# Side-chain replacements in a nanobody modelled against a DUF2442 protein

## The covered surface

The nanobody (VHH) covers a mixed surface on a DUF2442 domain-containing protein from Accumulibacter sp., where aromatic and aliphatic side chains from helices and strands lie among loops and charged residues. All structures here are computed, and every effect on binding is a judgement of a predicted interface, not a measurement.

Target sequence: MDWEVLEARVLEHGRFHVKFADGLEGTVRFAPTAYRGVFAKLRDPEMFRQLYVNGYFVTWPGELDLAPDAMHHFIKESGEWLLQ

Starting binder sequence: QVQLVETGGGLVQAGGSLRLSCAASGRPFELLAMAWFRQAPGTEREFVALISPSGSTKYADSVKGRFVISRDNDKNMAYLQMNSLKSEDTAIYYCGATWAAGSPRPRDEDYYQYWGQGTQVTVSS

This is the structural model for those sequences.
Amino acid sequence: MDWEVLEARVLEHGRFHVKFADGLEGTVRFAPTAYRGVFAKLRDPEMFRQLYVNGYFVTWPGELDLAPDAMHHFIKESGEWLLQ
Amino acid sequence: QVQLVETGGGLVQAGGSLRLSCAASGRPFELLAMAWFRQAPGTEREFVALISPSGSTKYADSVKGRFVISRDNDKNMAYLQMNSLKSEDTAIYYCGATWAAGSPRPRDEDYYQYWGQGTQVTVSS
């Protein structure tokens, strides 16, 4: 069972599509409340669209990784993770 | 959403022990990274301990050997067992949590997305 991220692409500010090694796909969407702590810098659309895949992770510059096991869990459950 | 509530603070004599609890709402708890921070009056919030989803732990040098962080994923709880307490351990203790992973600076408070309201620990000499 692999929550290894294979592909990710930005759909719009605060929203991206992801595909996992096990074939699961879905979206992650950042609620306005999600831009806090280490994720605060992603309120800037230019920063957000710089996401890329690094190993198992969706990553933004500055080594900001989003946990792939959590992302996989919520996408498997409902097709989309509304990160709040 | 993740909501965190700390309990277990109180007044204790130097050399004594306390156990703090952090109850988390939201699922799946086992995939959150959890940490304890503390803040004394007039200071910045400082890192105390963290526990990863896999159970890996790290501690501030000032508490290493005296404090133990743990988690019970069945109960959605994180714990901080504090032994051999000193007056300098007096602070408000905060539980923090995050979905961030990889190589962020997990000792920095900016790493954590969710915080409880805190619980006061007072160590009398």

Numbering runs sequentially along each chain, not by an antibody scheme. At the start, binder CDR1 lies along the target helix bearing D69, A70, H73, F74 and E77. In binder CDR3, W99, A100 and A101 rest against target residues including F39, F57, F74 and W81, while D110, Q113 and Y114 meet the target's R36–V38 loop. Each variant is built from and compared with the reference, the best design up to that point.

## CDR3 beside the target's R36–V38 loop

According to the prediction, the Y111F variant binds the target better than the starting design, and it becomes the reference. Both rings only graze target V38, and binder Q1 loses its contact with target Q84. Removing a hydroxyl may suit the nonpolar valine, but the contacts do not account for the gain.

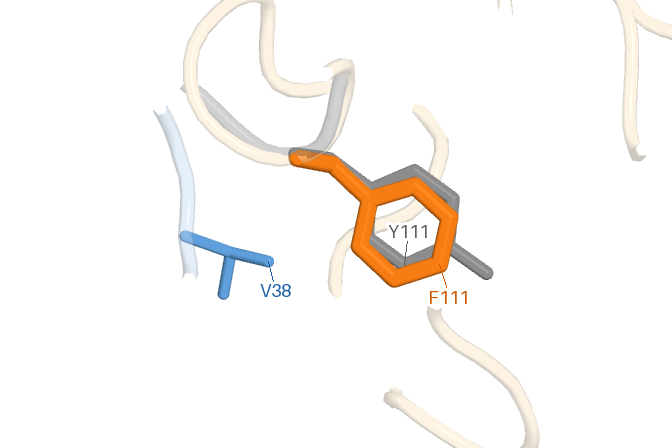
Y111F beside target V38, with the old side chain gray, the new one orange and target residues blue, as in all close-ups. In every panel, a dashed line is a polar contact in that particular model; the text counts only contacts that most of the models share.

Per the model, Q113F probably lowers affinity, so it is not kept. The glutamine makes a backbone hydrogen bond to target R36 and lies against target F39. Phenylalanine spreads over target A34, R36, F39, L83 and Q84, but the hydrogen bond disappears. Binder Y114 also loses target R36 and Q84, and binder L31 loses target H73. The ring apparently gains its contacts at its neighbour's expense.

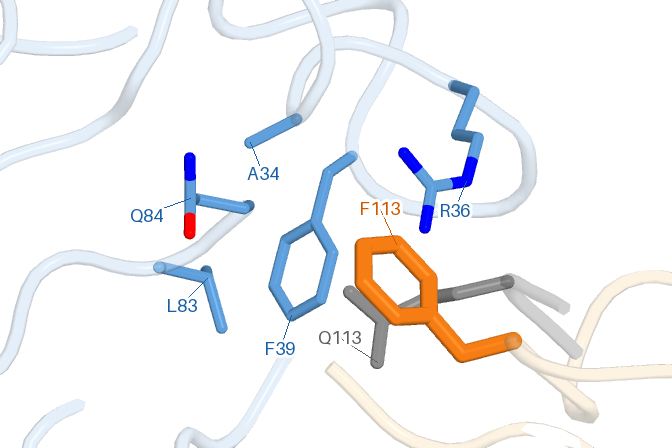
Q113F with target A34, R36, F39, L83 and Q84.

If the binder takes on Q113W, its engagement with the target will likely be severely impaired. The model cannot place this variant reliably, so no new contacts can be assigned. Together with the phenylalanine result, this suggests that bulky aromatics fit poorly here, and Q113 stays.

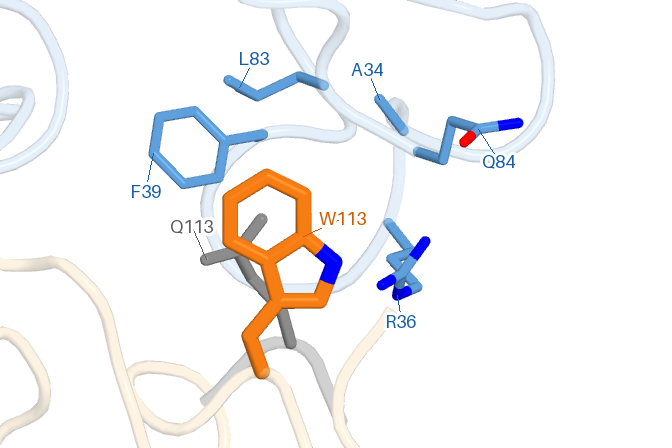
Q113W with target A34, R36, F39, L83 and Q84.

## CDR1 and CDR2 along the target's D69–E77 helix

Introduced into the reference, R27D produces essentially no change in predicted binding and is not adopted. Arginine and aspartate both merely brush target F74, and binder P104 loses a contact with target E63. The salt bridge that R27 makes with target E77 in the starting model is absent from this reference, which may explain why charge reversal matters so little.

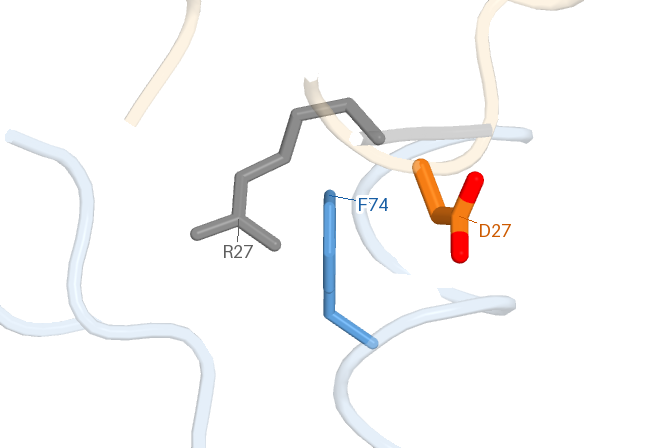
R27D beside target F74.

The variant combining L31W and P106S is predicted to be a stronger binder, and both replacements carry forward. Tryptophan covers the same target residues as leucine, D69, A70 and H73, while neither residue at binder position 106 holds a steady contact. Elsewhere, binder R27 gains a hydrogen bond to the backbone of target L82, W99 reaches target L83 and Q1 regains target Q84. Binder P28, A101 and P104 lose contacts with target H73, A67 and E63, respectively. A broad ring plausibly suits the helix face, but neither replacement is tested alone.

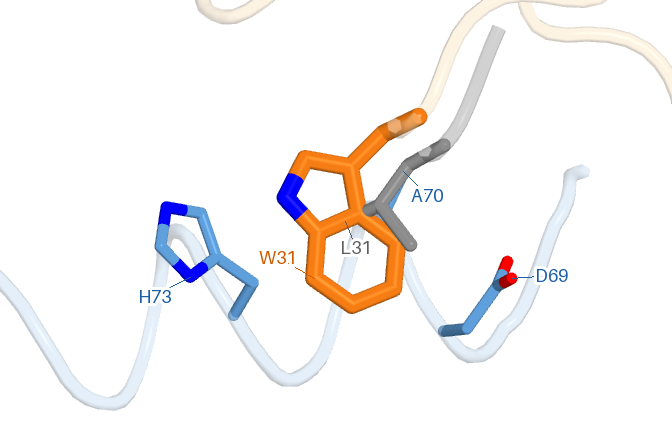
L31W against target D69, A70 and H73.

According to the prediction, P53S binds better than the reference and takes its place. The CDR2 proline has no persistent target contact, whereas serine forms a hydrogen bond to target D69. A small hydroxyl donor is a natural partner for a carboxylate, and this bond is the likely source of the gain.

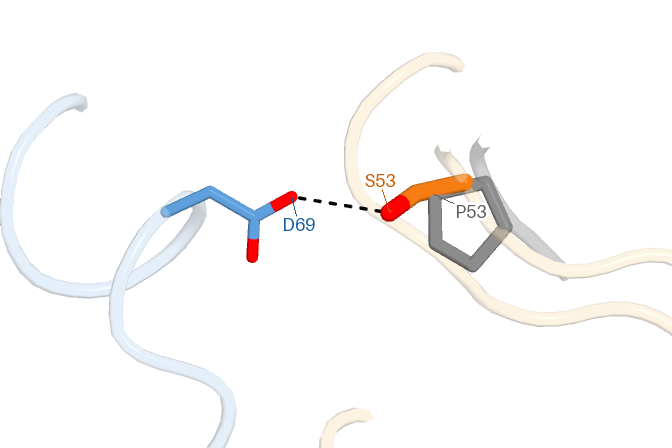
P53S beside target D69.

Per the model, P28T, S53G and R105K together probably lower affinity, and the set is dropped. Threonine keeps the proline's packing on target F74. Lysine keeps the arginine's hydrogen bond to the backbone of target G62, and a close like-charge approach to target K41 disappears. Glycine, however, gives up the hydrogen bond to target D69. That is a plausible cause, although the combination does not isolate it.

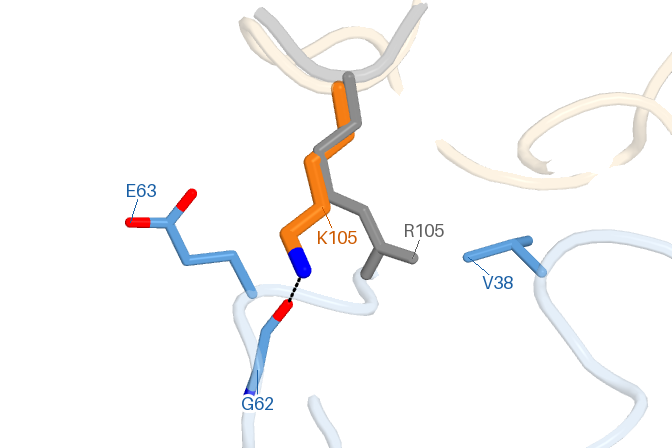
R105K with target V38, G62 and E63.

If the binder takes on P28G, its engagement will likely be enhanced, and this variant becomes the reference. Proline packs against target F74, whereas glycine hardly reaches it, so the contacts do not explain the improvement. Greater backbone freedom may let CDR1 settle more comfortably along the helix.

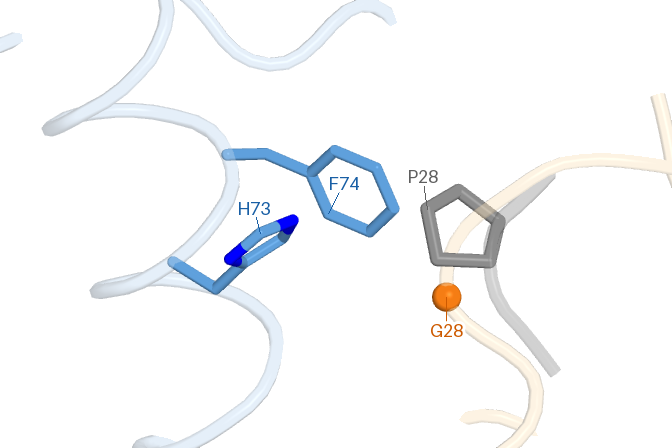
P28G near target H73 and F74.

## The flanks of CDR3 and the neighbouring loops

Introduced together, T98S, D110L and Y114R produce a large predicted loss in binding and are discarded. Serine loses the threonine's light touch on target V38 and F39. Leucine preserves the main-chain hydrogen bond between position 110 and target V38, though binder F111 stops packing on that valine. Y114 lies against target R36 and Q84; arginine instead bonds to the Q84 backbone and brings a positive charge close to R36. Repulsion may contribute, but the three effects cannot be separated.

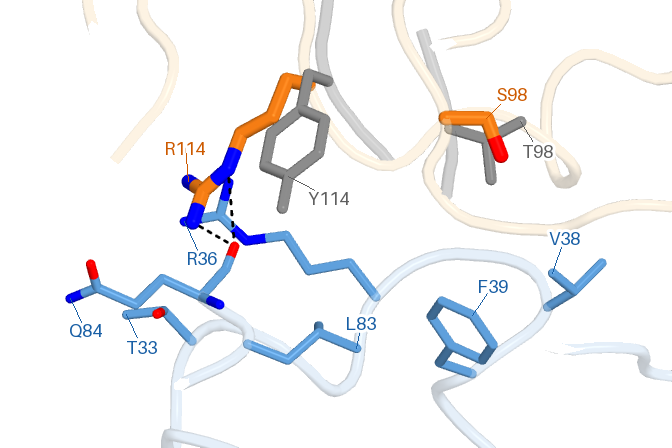
Y114R and T98S with target T33, R36, V38, F39, L83 and Q84.

The variant with R27L, S53V and Y114F is predicted to be a much weaker binder, leaving the reference unchanged. In this reference R27 does form a salt bridge with target E77, which leucine exchanges for packing on target F74. Valine cannot make the serine's hydrogen bond and only grazes target D69. Phenylalanine retains the tyrosine's contacts with target R36 and Q84. The lost polar interactions are the more evident suspects, though no replacement is isolated.

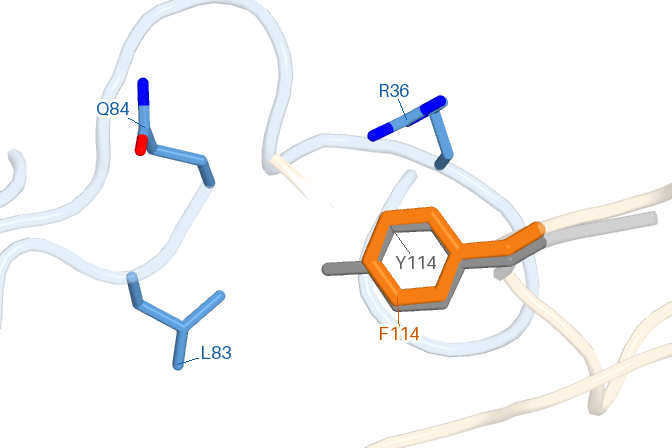
Y114F with target R36, L83 and Q84.

According to the prediction, the variant with S53D, S103D and F111L binds far worse than the reference, and none of the three is retained. At position 53, a hydrogen bond to target D69 gives way to neighbouring negative charges, which would be expected to repel. Position 103 has no steady target contact before or after, and leucine packs on target V38, as F111 now does. The charge conflict is the most visible defect, but need not be the only one.

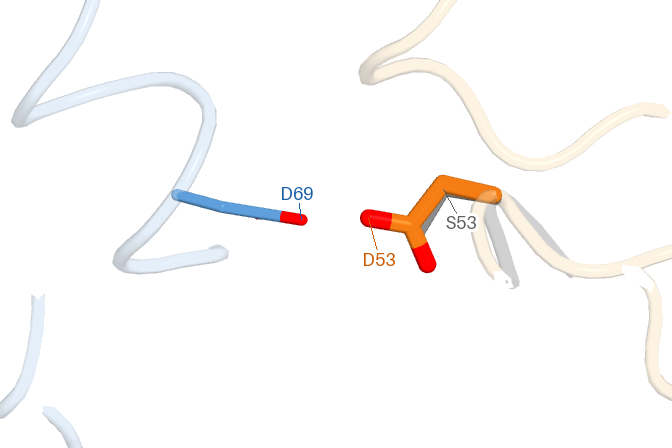
S53D beside target D69.

Per the model, Y114I probably lowers affinity, so tyrosine stays. Its ring rests against target R36 and Q84, while isoleucine makes only marginal contact with R36. The shorter, branched side chain seems unable to span the two, and it lacks a flat face to offer the arginine.

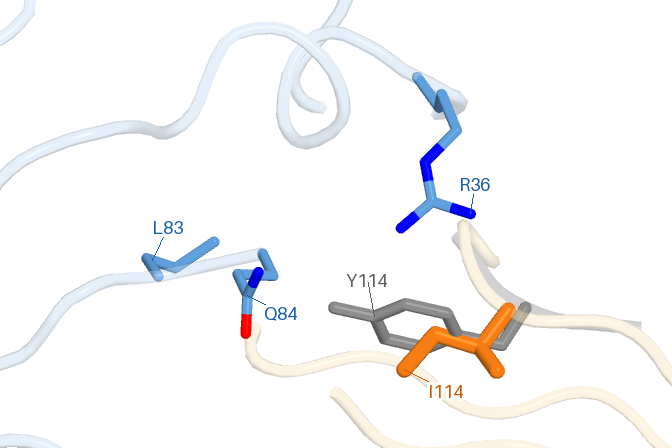
Y114I with target R36, L83 and Q84.

If the binder takes on T98W, its engagement will likely be greatly impaired, and the replacement is set aside. Threonine just brushes target V38 and F39, whereas tryptophan packs against target F39, L66 and L83. Binder P104 gains contact with target E63, and R105 with target V38 and E63 while moving clear of target K41. However, binder A100 loses target F39, and A101 loses its main-chain hydrogen bond with target D65. The large ring appears to displace the middle of CDR3, outweighing the added contacts.

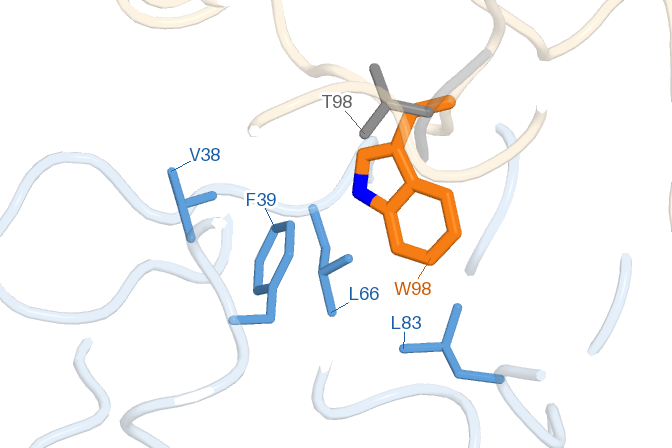
T98W with target V38, F39, L66 and L83.

Introduced as a group, Y112H, Q113E and Y114Q produce a large loss in computed binding and are not carried forward. Histidine, like tyrosine, only skims target G37. Q113 packs on target R36 and F39 in this reference; glutamate instead forms a salt bridge and a backbone hydrogen bond with R36, and binder W99 picks up F39. Glutamine at 114 loses target Q84 and scarcely meets R36. The new charge pair does not rescue the set, perhaps because the packing at 113 and 114 is worth more.

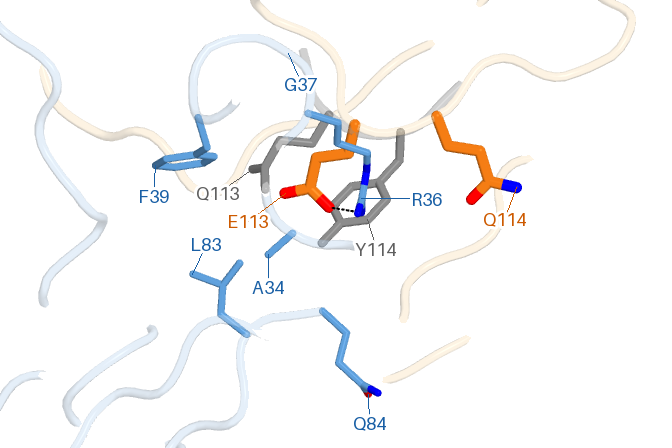
Q113E and Y114Q with target A34, R36, G37, F39, L83 and Q84.

## The binder around target V38, E63 and the helix

The F111T variant is predicted to be a weaker binder than the reference and is dropped. Phenylalanine packs on target V38, but threonine only brushes target G37 and V38. Although binder A101 regains target A67, the small polar side chain probably leaves the valine poorly covered.

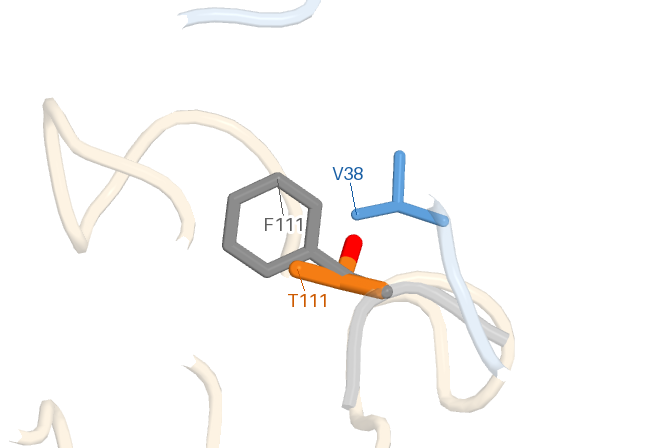
F111T beside target V38.

According to the prediction, S103D alone binds worse than the reference, so serine remains. Neither side chain contacts the target steadily, but binder A101 loses its packing on target D65. An added negative charge may be unwelcome near the acidic loop bearing target E63 and D65. The loss is smaller than when S53D and F111L accompany it, suggesting that one or both of those add harm.

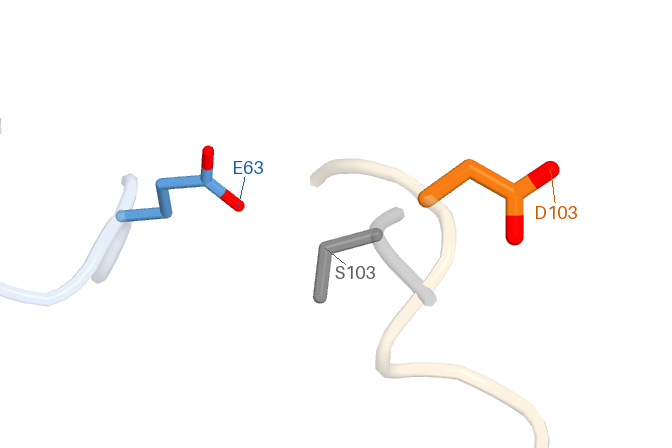
S103D near target E63.

Per the model, F111R probably lowers affinity sharply, and phenylalanine is kept. Arginine trades packing on target V38 for glancing contacts with V38 and target E63, without a salt bridge. Binder A101 gains target A67 and R105 moves clear of target K41, but neither compensates. As with threonine, a polar group seems a poor substitute for a nonpolar ring here.

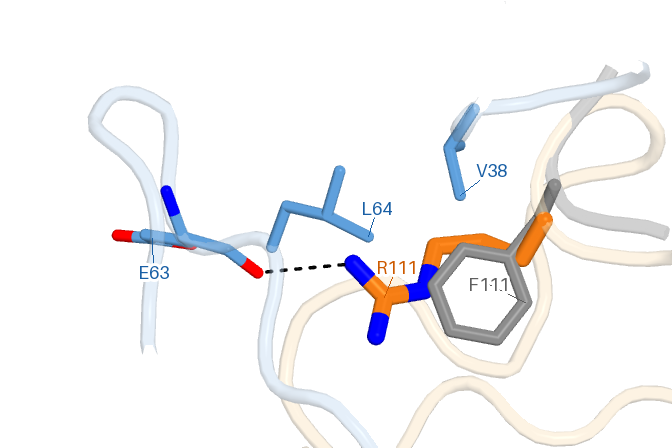
F111R with target V38, E63 and L64.

If the binder takes on W31F, T98V and P104S, its engagement will likely be enhanced, and this variant becomes the reference. Phenylalanine keeps the tryptophan's contacts with target D69, A70 and H73, and valine keeps the threonine's light touch on target V38 and F39. Serine forms a hydrogen bond to target E63, where proline has no steady contact. Binder F111 adds a main-chain hydrogen bond with target V38, while A101 loses its packing on target D65. The new bonds could explain the gain, but the credit belongs to the group.

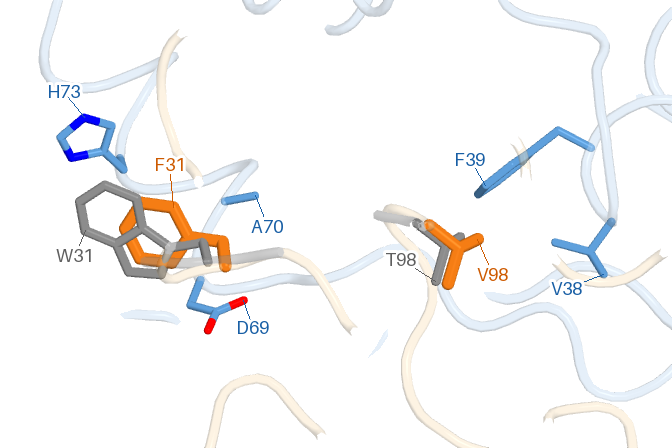
W31F and T98V with target V38, F39, D69, A70 and H73.

## The resulting complex

This variant is the best overall, with a confidently modelled interface and far better predicted binding than the starting design. It differs from the start by P28G, L31F, P53S, T98V, P104S, P106S and Y111F.

Final binder sequence: QVQLVETGGGLVQAGGSLRLSCAASGRGFEFLAMAWFRQAPGTEREFVALISSSGSTKYADSVKGRFVISRDNDKNMAYLQMNSLKSEDTAIYYCGAVWAAGSSRSRDEDFYQYWGQGTQVTVSS

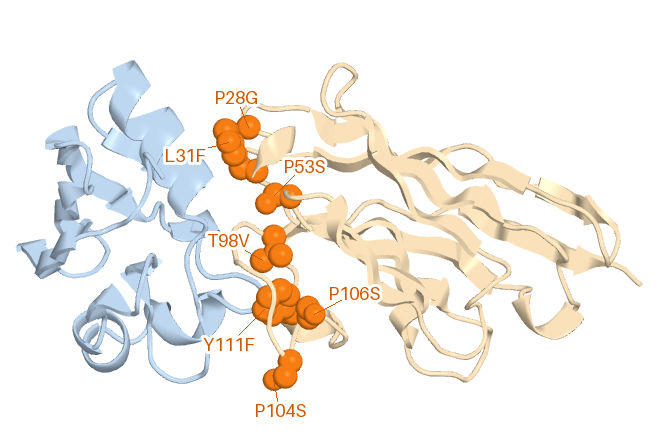
The final complex, with the target pale blue, the binder pale orange and side chains that differ from the start as orange spheres.

## What this target wants from a binder

The predictions favor a CDR3 that sits closely on the target's nonpolar surface. Binder W99 covers target F39, A70, F74, W81 and L83, with A100 on target F39 and A101 on target F57. Main-chain hydrogen bonds join binder W99 to target A67, A101 to target D65, and D110 and F111 to target V38. Positions 99 to 101 are never varied, so their importance is inferred from contacts.

Around this core, the predictions favor phenylalanine at binder position 111, glutamine at 113, a tyrosine ring at 114 and a compact residue at 98. Along the target helix, they favor glycine at binder position 28 and accommodate an aromatic at 31, while R27 pairs with target E77 in some models. Small hydroxyl donors appear to suit the target's carboxylates. Binder S53 helps on its own, although its bond to target D69 is not among the final model's main contacts, and S104 bonds to target E63 as part of a favorable group.

The predictions disfavor tryptophan at binder position 98, bulky aromatics at 113, threonine or arginine at 111, isoleucine at 114 and aspartate at 103. Like charges beside target D69 or R36 are also suspect, though tested only in combinations. Added contacts are unlikely to help when they displace the packing and backbone bonds already in place.